Researcher: The target is a four helix bundle protein from a Chloroflexota bacterium: MYQKALFLYDLTWEDCGHLLKDRRGKEVAAQLIRSVGAISANIEEGYGRGYGKDYAYRLRIAQGEARESRGWYWRGRKLLPAEVLDHRLKLLSEIVAMLVPNIKKQRNYKSK

The starting binder is this nanobody: QVQLQESGGGLVQAGGSLRLSCAASGSIFRIIMMGWYRQAPGKLRELVAAITSRGITYYADSVKGRFTISRDNAKNTVYLQMNSLKAEDTAVYYCNAQVTIEGERRVYWGQGTQVTVSS

Here is the predicted structure of the unmutated complex.
């Protein structure tokens, strides 16, 4: 999930360069840089805190950012080719799908 | 306009290796991403490996550690080195490129190359 979030961010960086060419795309680009970047950033922060509820908390934040990122891509849909948009939305859905079981696993983790 | 030329598919025994190549050619363009998808009969097309213009790589979990994607920027060519092949790697492999041409985003697909892994 972390590697996929990094891969997505690099694509989002390029998408944002394209979106900035339209005045309506400026807000979408600003939000995507923040929200897609926050996915990997929260996974990094959670990993540094170790297993358990602290990691689950950070992963839940990353999940929220992934869901928000799908929303911003959708809001900008008319400024991107449909195939590019579909690709990004699918990557984000895959990231959410990978986060869900990890959050559950970490919430149930118990050290002795 | 951009064209993708695939090569390197074929029949190989399990445990063997293949190297796929995909060369992008055509009008002046900037590559955002190139990669490989695969589709087995009765299954959805899936992303196998990809590399961005800045060299960030992605691998599907099923191929991680066995496949390596690499790029020759001078030739606009991406390679997929497939080692330790398994029967489940049997599929049609499609090259995919996302590019920018004169400020417009375009997506191109290769025609596909068959990879068959016999047990």
């Amino acid at each position: 999930m972390y590697q996929k979030a990094l891969f997505l961010y690099d694509l989002t960086w390029e998408d944002c360069g394209h979106l900035l060419k339209d005045r309506r795309g400026k807000e979408v680009a600003a939000q995507l840089i923040r929200s897609v970047g926050a996915i990997s950033a929260n996974i990094e922060e959670g990993y540094g805190r170790g297993y358990g509820k602290d990691y689950a908390y950070r992963l839940r934040i990353a999940q929220g950012e992934a869901r928000e990122s799908r929303g911003w891509y959708w809001r900008g849909r008319k400024l991107l080719p449909a195939e590019v948009l579909d690709h990004r939305l699918k990557l984000l859905s895959e990231i959410v799908a990978m986060l869900v079981p990890n959050i559950k696993k970490q919430r149930n983790y118990k050290s002795k | 306009q951009v064209q993708l030329q695939e090569s390197g598919g074929g029949l190989v025994q399990a445990g063997g290796s293949l190297r796929l190549s995909c060369a992008a050619s055509g009008s002046i363009f900037r590559i955002i991403m190139m990669g490989w998808y695969r589709q087995a009969p009765g299954k959805l097309r899936e992303l196998v490996a990809a590399i961005t213009s800045r060299g960030i790589t992605y691998y599907a979990d099923s191929v991680k550690g066995r496949f390596t994607i690499s790029r020759d920027n001078a030739k606009n060519t991406v390679y997929l080195q497939m080692n330790s092949l398994k029967a489940e790697d049997t599929a049609v492999y499609y090259c995919n490129a996302q590019v920018t041409i004169e400020g417009e985003r375009r997506v191109y697909w290769g025609q596909g190359t068959q990879v068959t892994v016999s047990s």

Modeller: All structures and binding effects here are predicted by a model, not measured in a laboratory.

Researcher: With each chain numbered sequentially, the first variant has M33V in CDR1, I56T in CDR2 and Q98N in CDR3. How does it fare?

Modeller: Predicted affinity is far lower, so the starting design remains the template, the best design so far. In it, binder Met33 packs against target Phe7 and Leu11, Ile56 against target Phe7 and Asp10, and Gln98 hydrogen-bonds to target Arg88. The smaller replacements may fall short of these partners, but the model cannot place the variant reliably, and no single edit can be blamed.

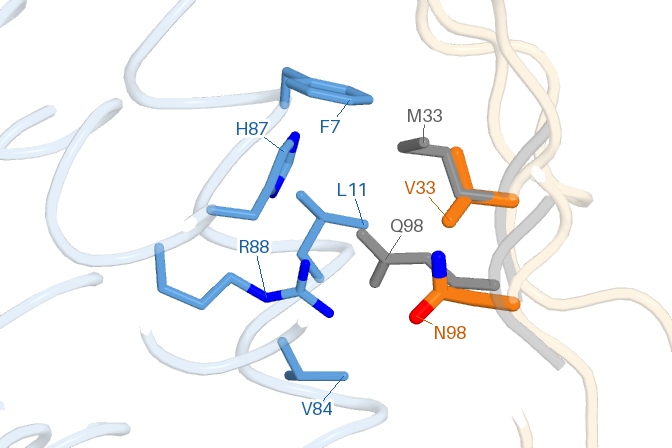
M33V and Q98N near target Phe7, Leu11 and Arg88, with old side chains gray, new ones orange and target residues blue. Dashes in these pictures mark polar contacts in a single prediction; the text goes by what most predictions agree on, which may be fewer bonds.

Researcher: What about A50W and I51D in CDR2, with G103K in CDR3?

Modeller: That variant is predicted to bind far worse. Binder Ala50 sits against target Phe7, which Ile51 only grazes, while Gly103 brushes target His18 and Lys21. No dependable pose emerges. Tryptophan may crowd Phe7, or aspartate may unsettle a normally buried nanobody position.

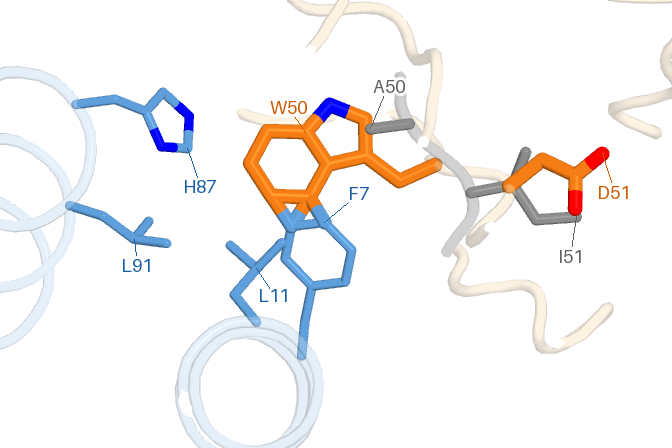
A50W and I51D near target Phe7, Leu11 and His87.

Researcher: And Y58G alone, in CDR2?

Modeller: It is expected to hurt. Binder Tyr58 hydrogen-bonds to target Lys4 and lies against both Lys4 and Phe7. The variant's placement is uncertain, but glycine has no side chain to offer either residue, which probably explains the loss.

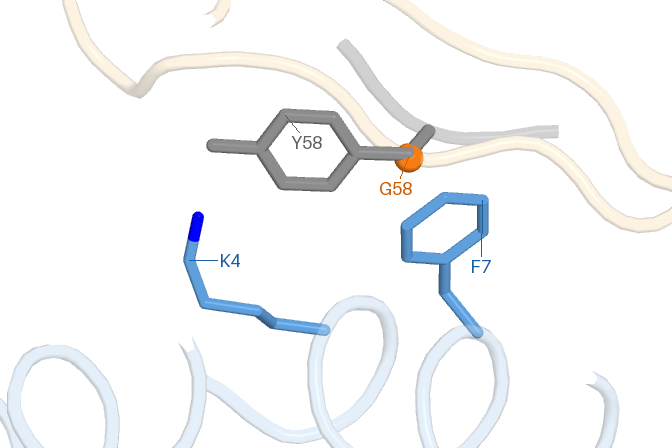
Y58G beside target Lys4 and Phe7.

Researcher: How do I32T and M33I in CDR1 do with S53R in CDR2?

Modeller: By the model, this variant is far less likely to bind. In the template, Ile32 rests against target Glu14, Ser53 just reaches it, and Met33 covers target Phe7 and Leu11. Branched isoleucine may fit that patch less well than flexible methionine, though with combined edits and no trustworthy pose, that is a guess.

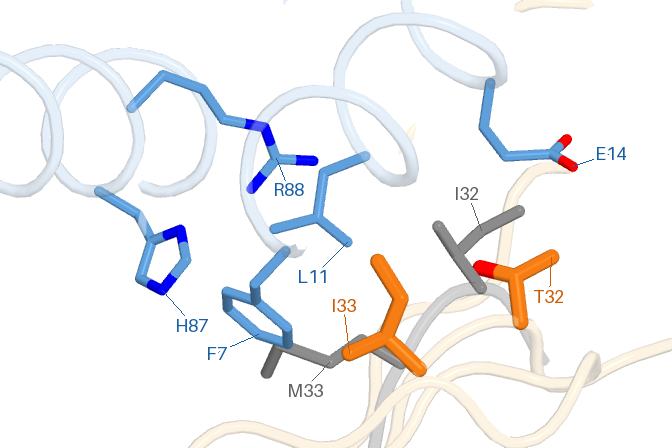
M33I and I32T laid onto the template's pose, near target Phe7, Leu11 and Glu14.

Researcher: What happens with T52K, S53G and T57D, all in CDR2?

Modeller: Predicted affinity is much lower. Binder Thr52 nestles among target Phe7, Asp10 and Leu11 and hydrogen-bonds to Asp10. Ser53 makes little contact, and Thr57 bonds to target Gln3 through its backbone. Lysine may be too long for the space threonine fills, but the new arrangement is unresolved and the other edits could contribute.

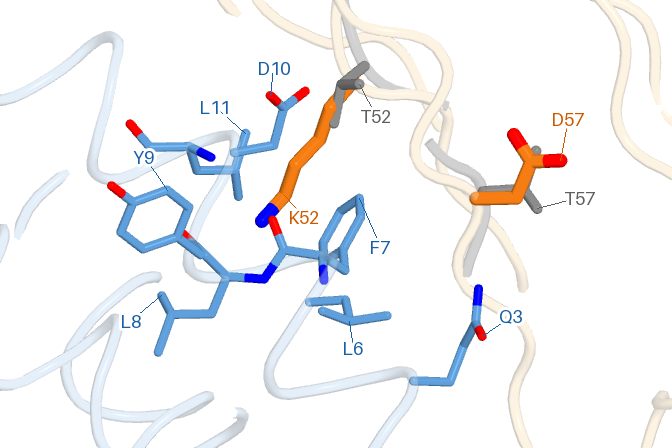
T52K and T57D laid onto the template's pose, near target Gln3, Phe7 and Asp10.

Researcher: What about T57I and Y58E in CDR2, with R105W in CDR3?

Modeller: This variant is predicted to bind better and becomes the template. Binder Ile57 keeps the backbone bond to target Gln3. Glu58 still lies against target Lys4 and Phe7, and now forms a salt bridge with Lys4.

Binder Arg105 had a salt bridge to target Asp15, a hydrogen bond to the Glu14 backbone and packing against His18 and Pro81, but sat near the target's positive Arg88. Trp105 gives up those polar bonds and spreads across target Glu14, Asp15, His18, Pro81 and Val84. Elsewhere, framework Tyr37 loses its hydrogen bond to target His87. Better charge matching and broader packing may outweigh the losses, though no edit is isolated.

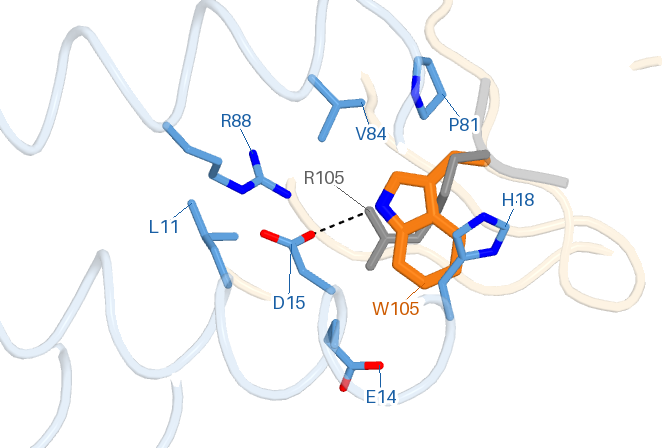
R105W among target Asp15, His18, Pro81, Val84 and Arg88.

Researcher: From that template, what do R30Y in CDR1, R54V in CDR2 and the reversal W105R do?

Modeller: They are expected to hurt badly. The edits remove the salt bridges from binder Arg30 to target Glu14 and from binder Arg54 to target Asp10, along with the tryptophan's packing. The model finds no convincing pose. Leaving that acidic stretch without its positive partners plausibly adds to any cost of the reversal.

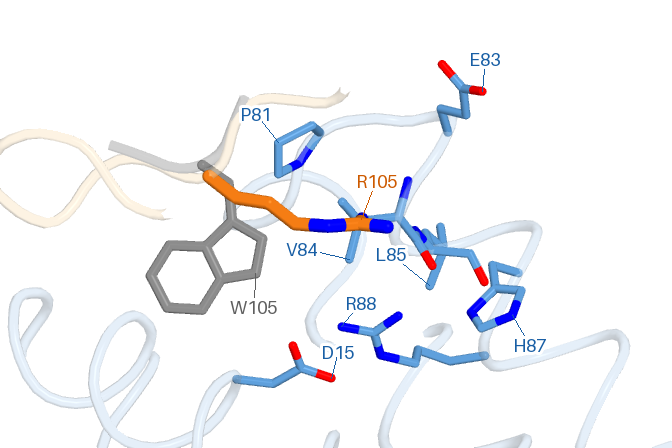
W105R laid onto the template's pose, near target Asp15, Pro81, Val84 and Arg88.

Researcher: And S53A by itself?

Modeller: Predicted affinity is about the same, and the template keeps serine. Binder Ser53 only skims target Asp10 and Glu14, and alanine still skims Asp10, so the hydroxyl appears to add little.

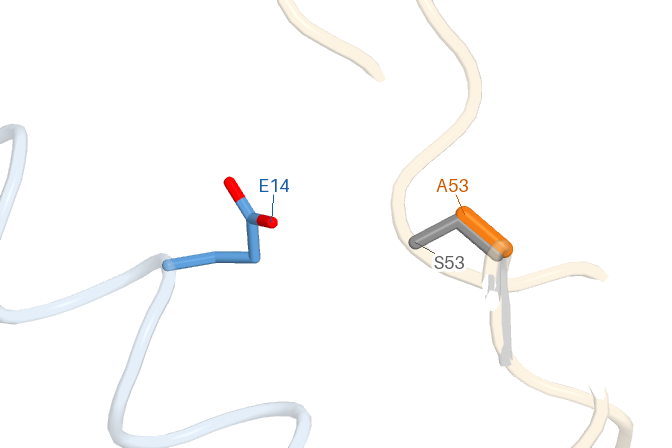
S53A near target Glu14.

Researcher: What does I32F do in CDR1?

Modeller: The variant is predicted to bind worse. Phenylalanine keeps isoleucine's contact with target Glu14 and also reaches Leu11. However, binder Thr52 loses its packing against Leu11, Trp105 loses Glu14, and Glu58 ends up near the target's like-charged Glu94. The larger ring seems to gain its contact at the expense of the surrounding fit.

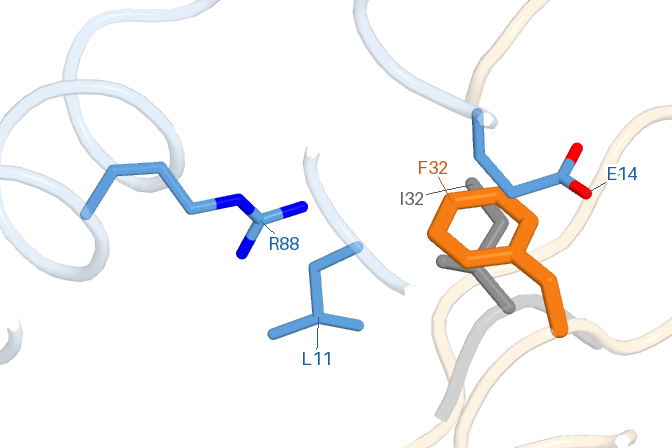
I32F beside target Leu11, Glu14 and Arg88.

Researcher: And M33S, next door?

Modeller: That edit alone makes binding far less likely, by the model. In this template, Met33 presses against target Leu11. The variant cannot be placed with confidence, but short, polar serine presumably leaves that hydrophobic surface uncovered. A need for nonpolar reach would also fit the earlier variants carrying valine or isoleucine here.

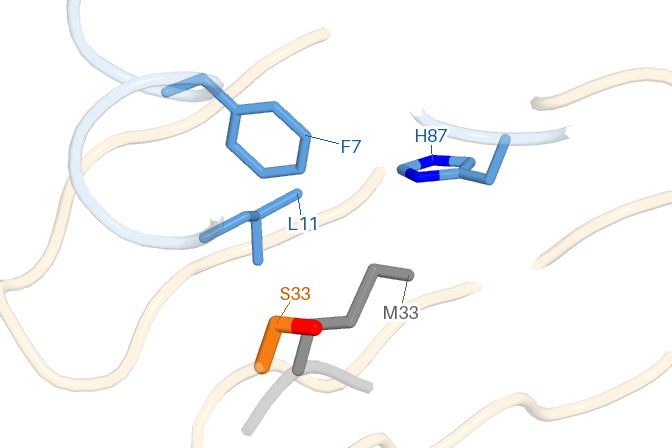
M33S near target Phe7, Leu11 and His87.

Researcher: How does T52G fare in CDR2?

Modeller: Predicted affinity is far lower. Glycine removes the hydroxyl that bonds to target Asp10 and the side-chain packing against Phe7, Asp10 and Leu11, and no reliable pose remains. Threonine probably suits this spot because it serves polar and nonpolar neighbours in little space. Glycine may also loosen the loop.

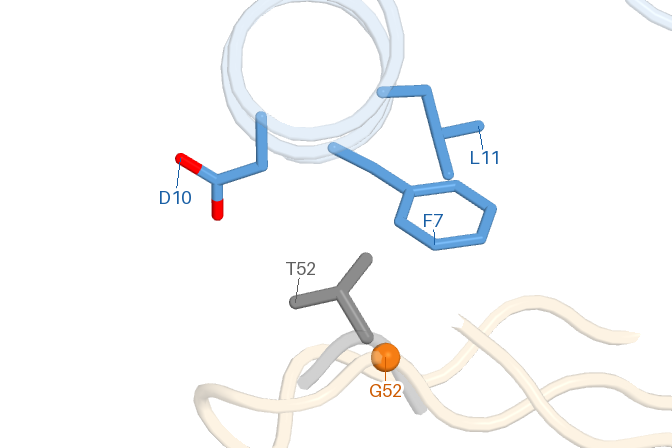
T52G beside target Phe7, Asp10 and Leu11.

Researcher: What about M33V, I51L and Q98T, one in each CDR?

Modeller: Together they are expected to hurt greatly. Binder Met33, which meets target Leu11, and Gln98, which bonds to target Arg88, both become shorter, while Ile51 had only marginal contact with target Phe7. The new contacts are unknown. Given the serine result, losing methionine is a likely contributor.

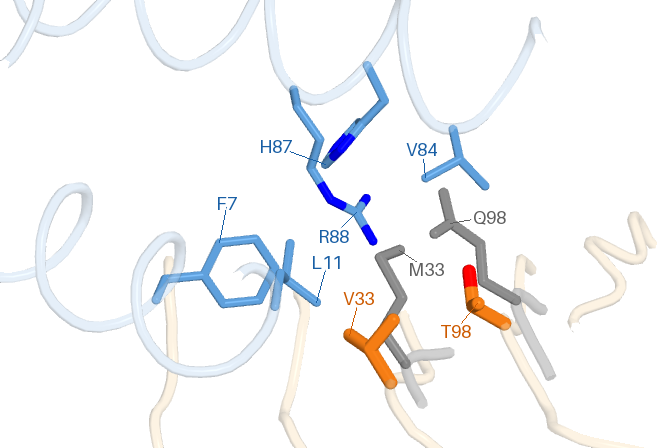
M33V and Q98T near target Phe7, Leu11 and Arg88.

Researcher: And V107H in CDR3?

Modeller: It is predicted to bind worse. Valine and histidine both lie against target Glu83, so the contacts do not explain the difference.

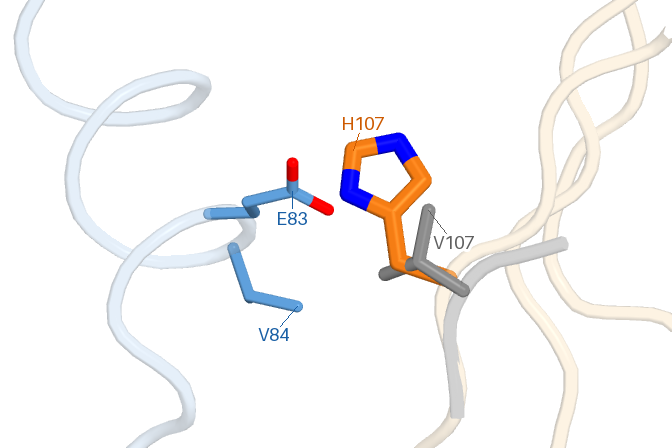
V107H beside target Glu83 and Val84.

Researcher: What does Q98M do alone?

Modeller: Predicted affinity is lower. Binder Gln98 hydrogen-bonds to target Arg88, whereas methionine settles against target His87. That packing apparently does not repay the lost bond. Glutamine offers an acceptor oxygen at a reach that the earlier asparagine and threonine may also have lacked.

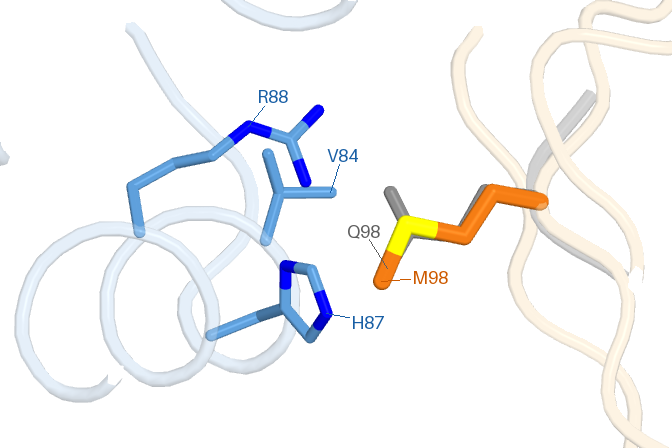
Q98M near target Val84, His87 and Arg88.

Researcher: Back in CDR2, how about S53K?

Modeller: Predicted binding is essentially unchanged, so serine stays. Where Ser53 hardly met the target, lysine forms a salt bridge with target Glu14. Binder Arg30 already pairs with that residue, and another bridge may barely cover the cost of ordering lysine and displacing water.

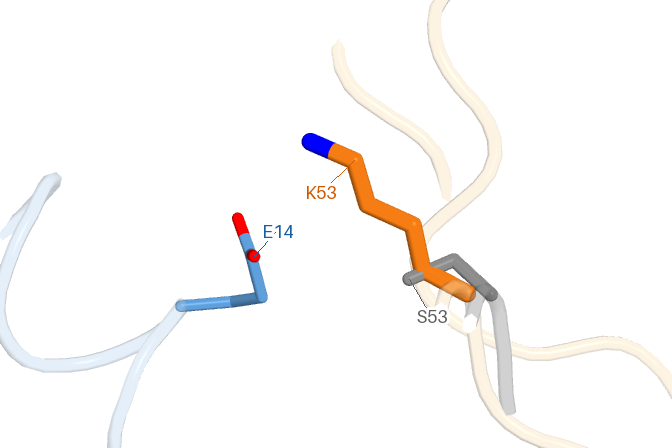
S53K beside target Glu14.

Researcher: And E58D, in the same loop?

Modeller: It is expected to help, and this variant becomes the template. Aspartate keeps glutamate's salt bridge with target Lys4 and its packing against Lys4 and Phe7, although it lies near the target's negative Glu94. A shorter side chain may hold the same bridge with less loss of freedom, but the contacts themselves show no clear reason for the gain.

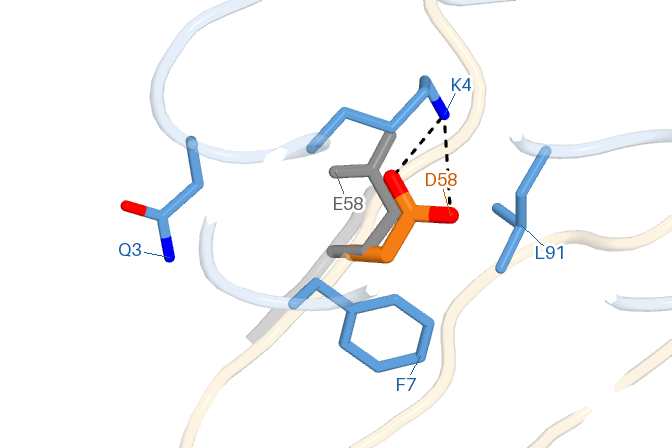
E58D near target Gln3, Lys4 and Phe7.

Researcher: What happens with W105M in CDR3?

Modeller: Predicted affinity is higher, and the edit joins the template. Methionine retains tryptophan's contacts with target His18, Pro81 and Val84 while dropping those with Glu14 and Asp15. A flexible, neutral side chain may fit the largely nonpolar patch without covering acidic groups or, like the original arginine, bringing positive charge near target Arg88.

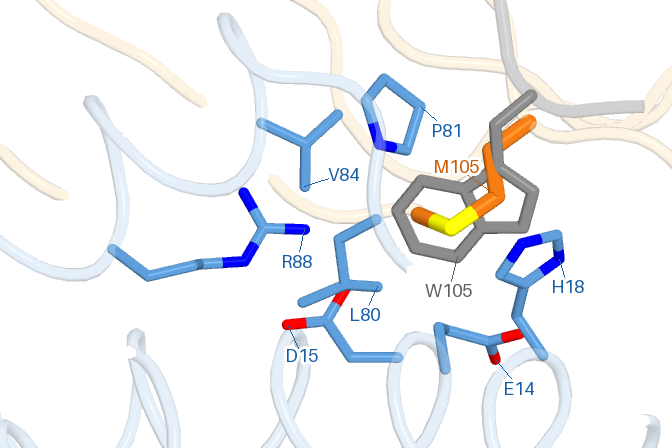
W105M among target Glu14, Asp15, His18, Pro81 and Val84.

Researcher: Which design is best overall?

Modeller: The one carrying T57I, Y58D and R105M, which is predicted to bind far better than the start and has a confidently modelled interface: QVQLQESGGGLVQAGGSLRLSCAASGSIFRIIMMGWYRQAPGKLRELVAAITSRGIIDYADSVKGRFTISRDNAKNTVYLQMNSLKAEDTAVYYCNAQVTIEGEMRVYWGQGTQVTVSS

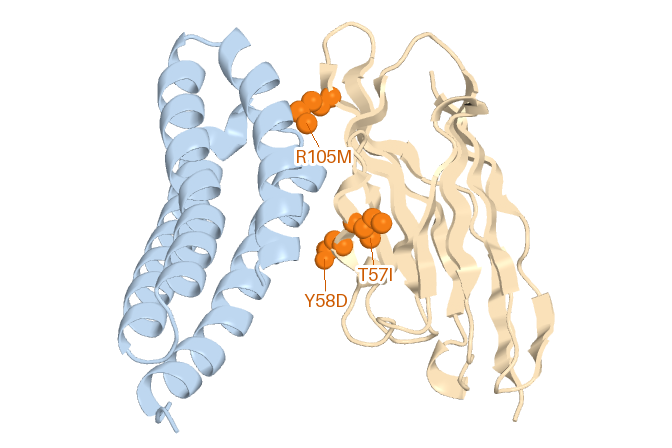
The whole final complex, with the target pale blue, the binder pale orange and side chains that differ from the start as orange spheres.

Researcher: So what does this target want from a binder?

Modeller: The predictions favor close cover of target Phe7 and Leu11, with long, nonpolar methionine at binder position 33 and compact threonine at 52, which also bonds to target Asp10. Single edits support both strongly. Binder Ala50 and Ile56 add packing against Phe7, and Arg30 and Arg54 pair with the target's acidic Asp10 and Glu14 patch, though these were changed only in combinations.

Around that centre, the model prefers a short acidic side chain at binder position 58 for target Lys4, glutamine at 98 for target Arg88, and a flexible hydrophobic one at 105 for target His18, Pro81 and Val84. Binder position 57 bonds through its backbone, so isoleucine has no demonstrated benefit of its own, and 53 tolerates alanine or lysine.

The predictions argue against shrinking binder residues 33 or 52, removing the side chain at 58, giving up the amide at 98, or replacing Ile32 and Val107 with bulkier rings. On this surface, an added contact is no guarantee of higher predicted affinity.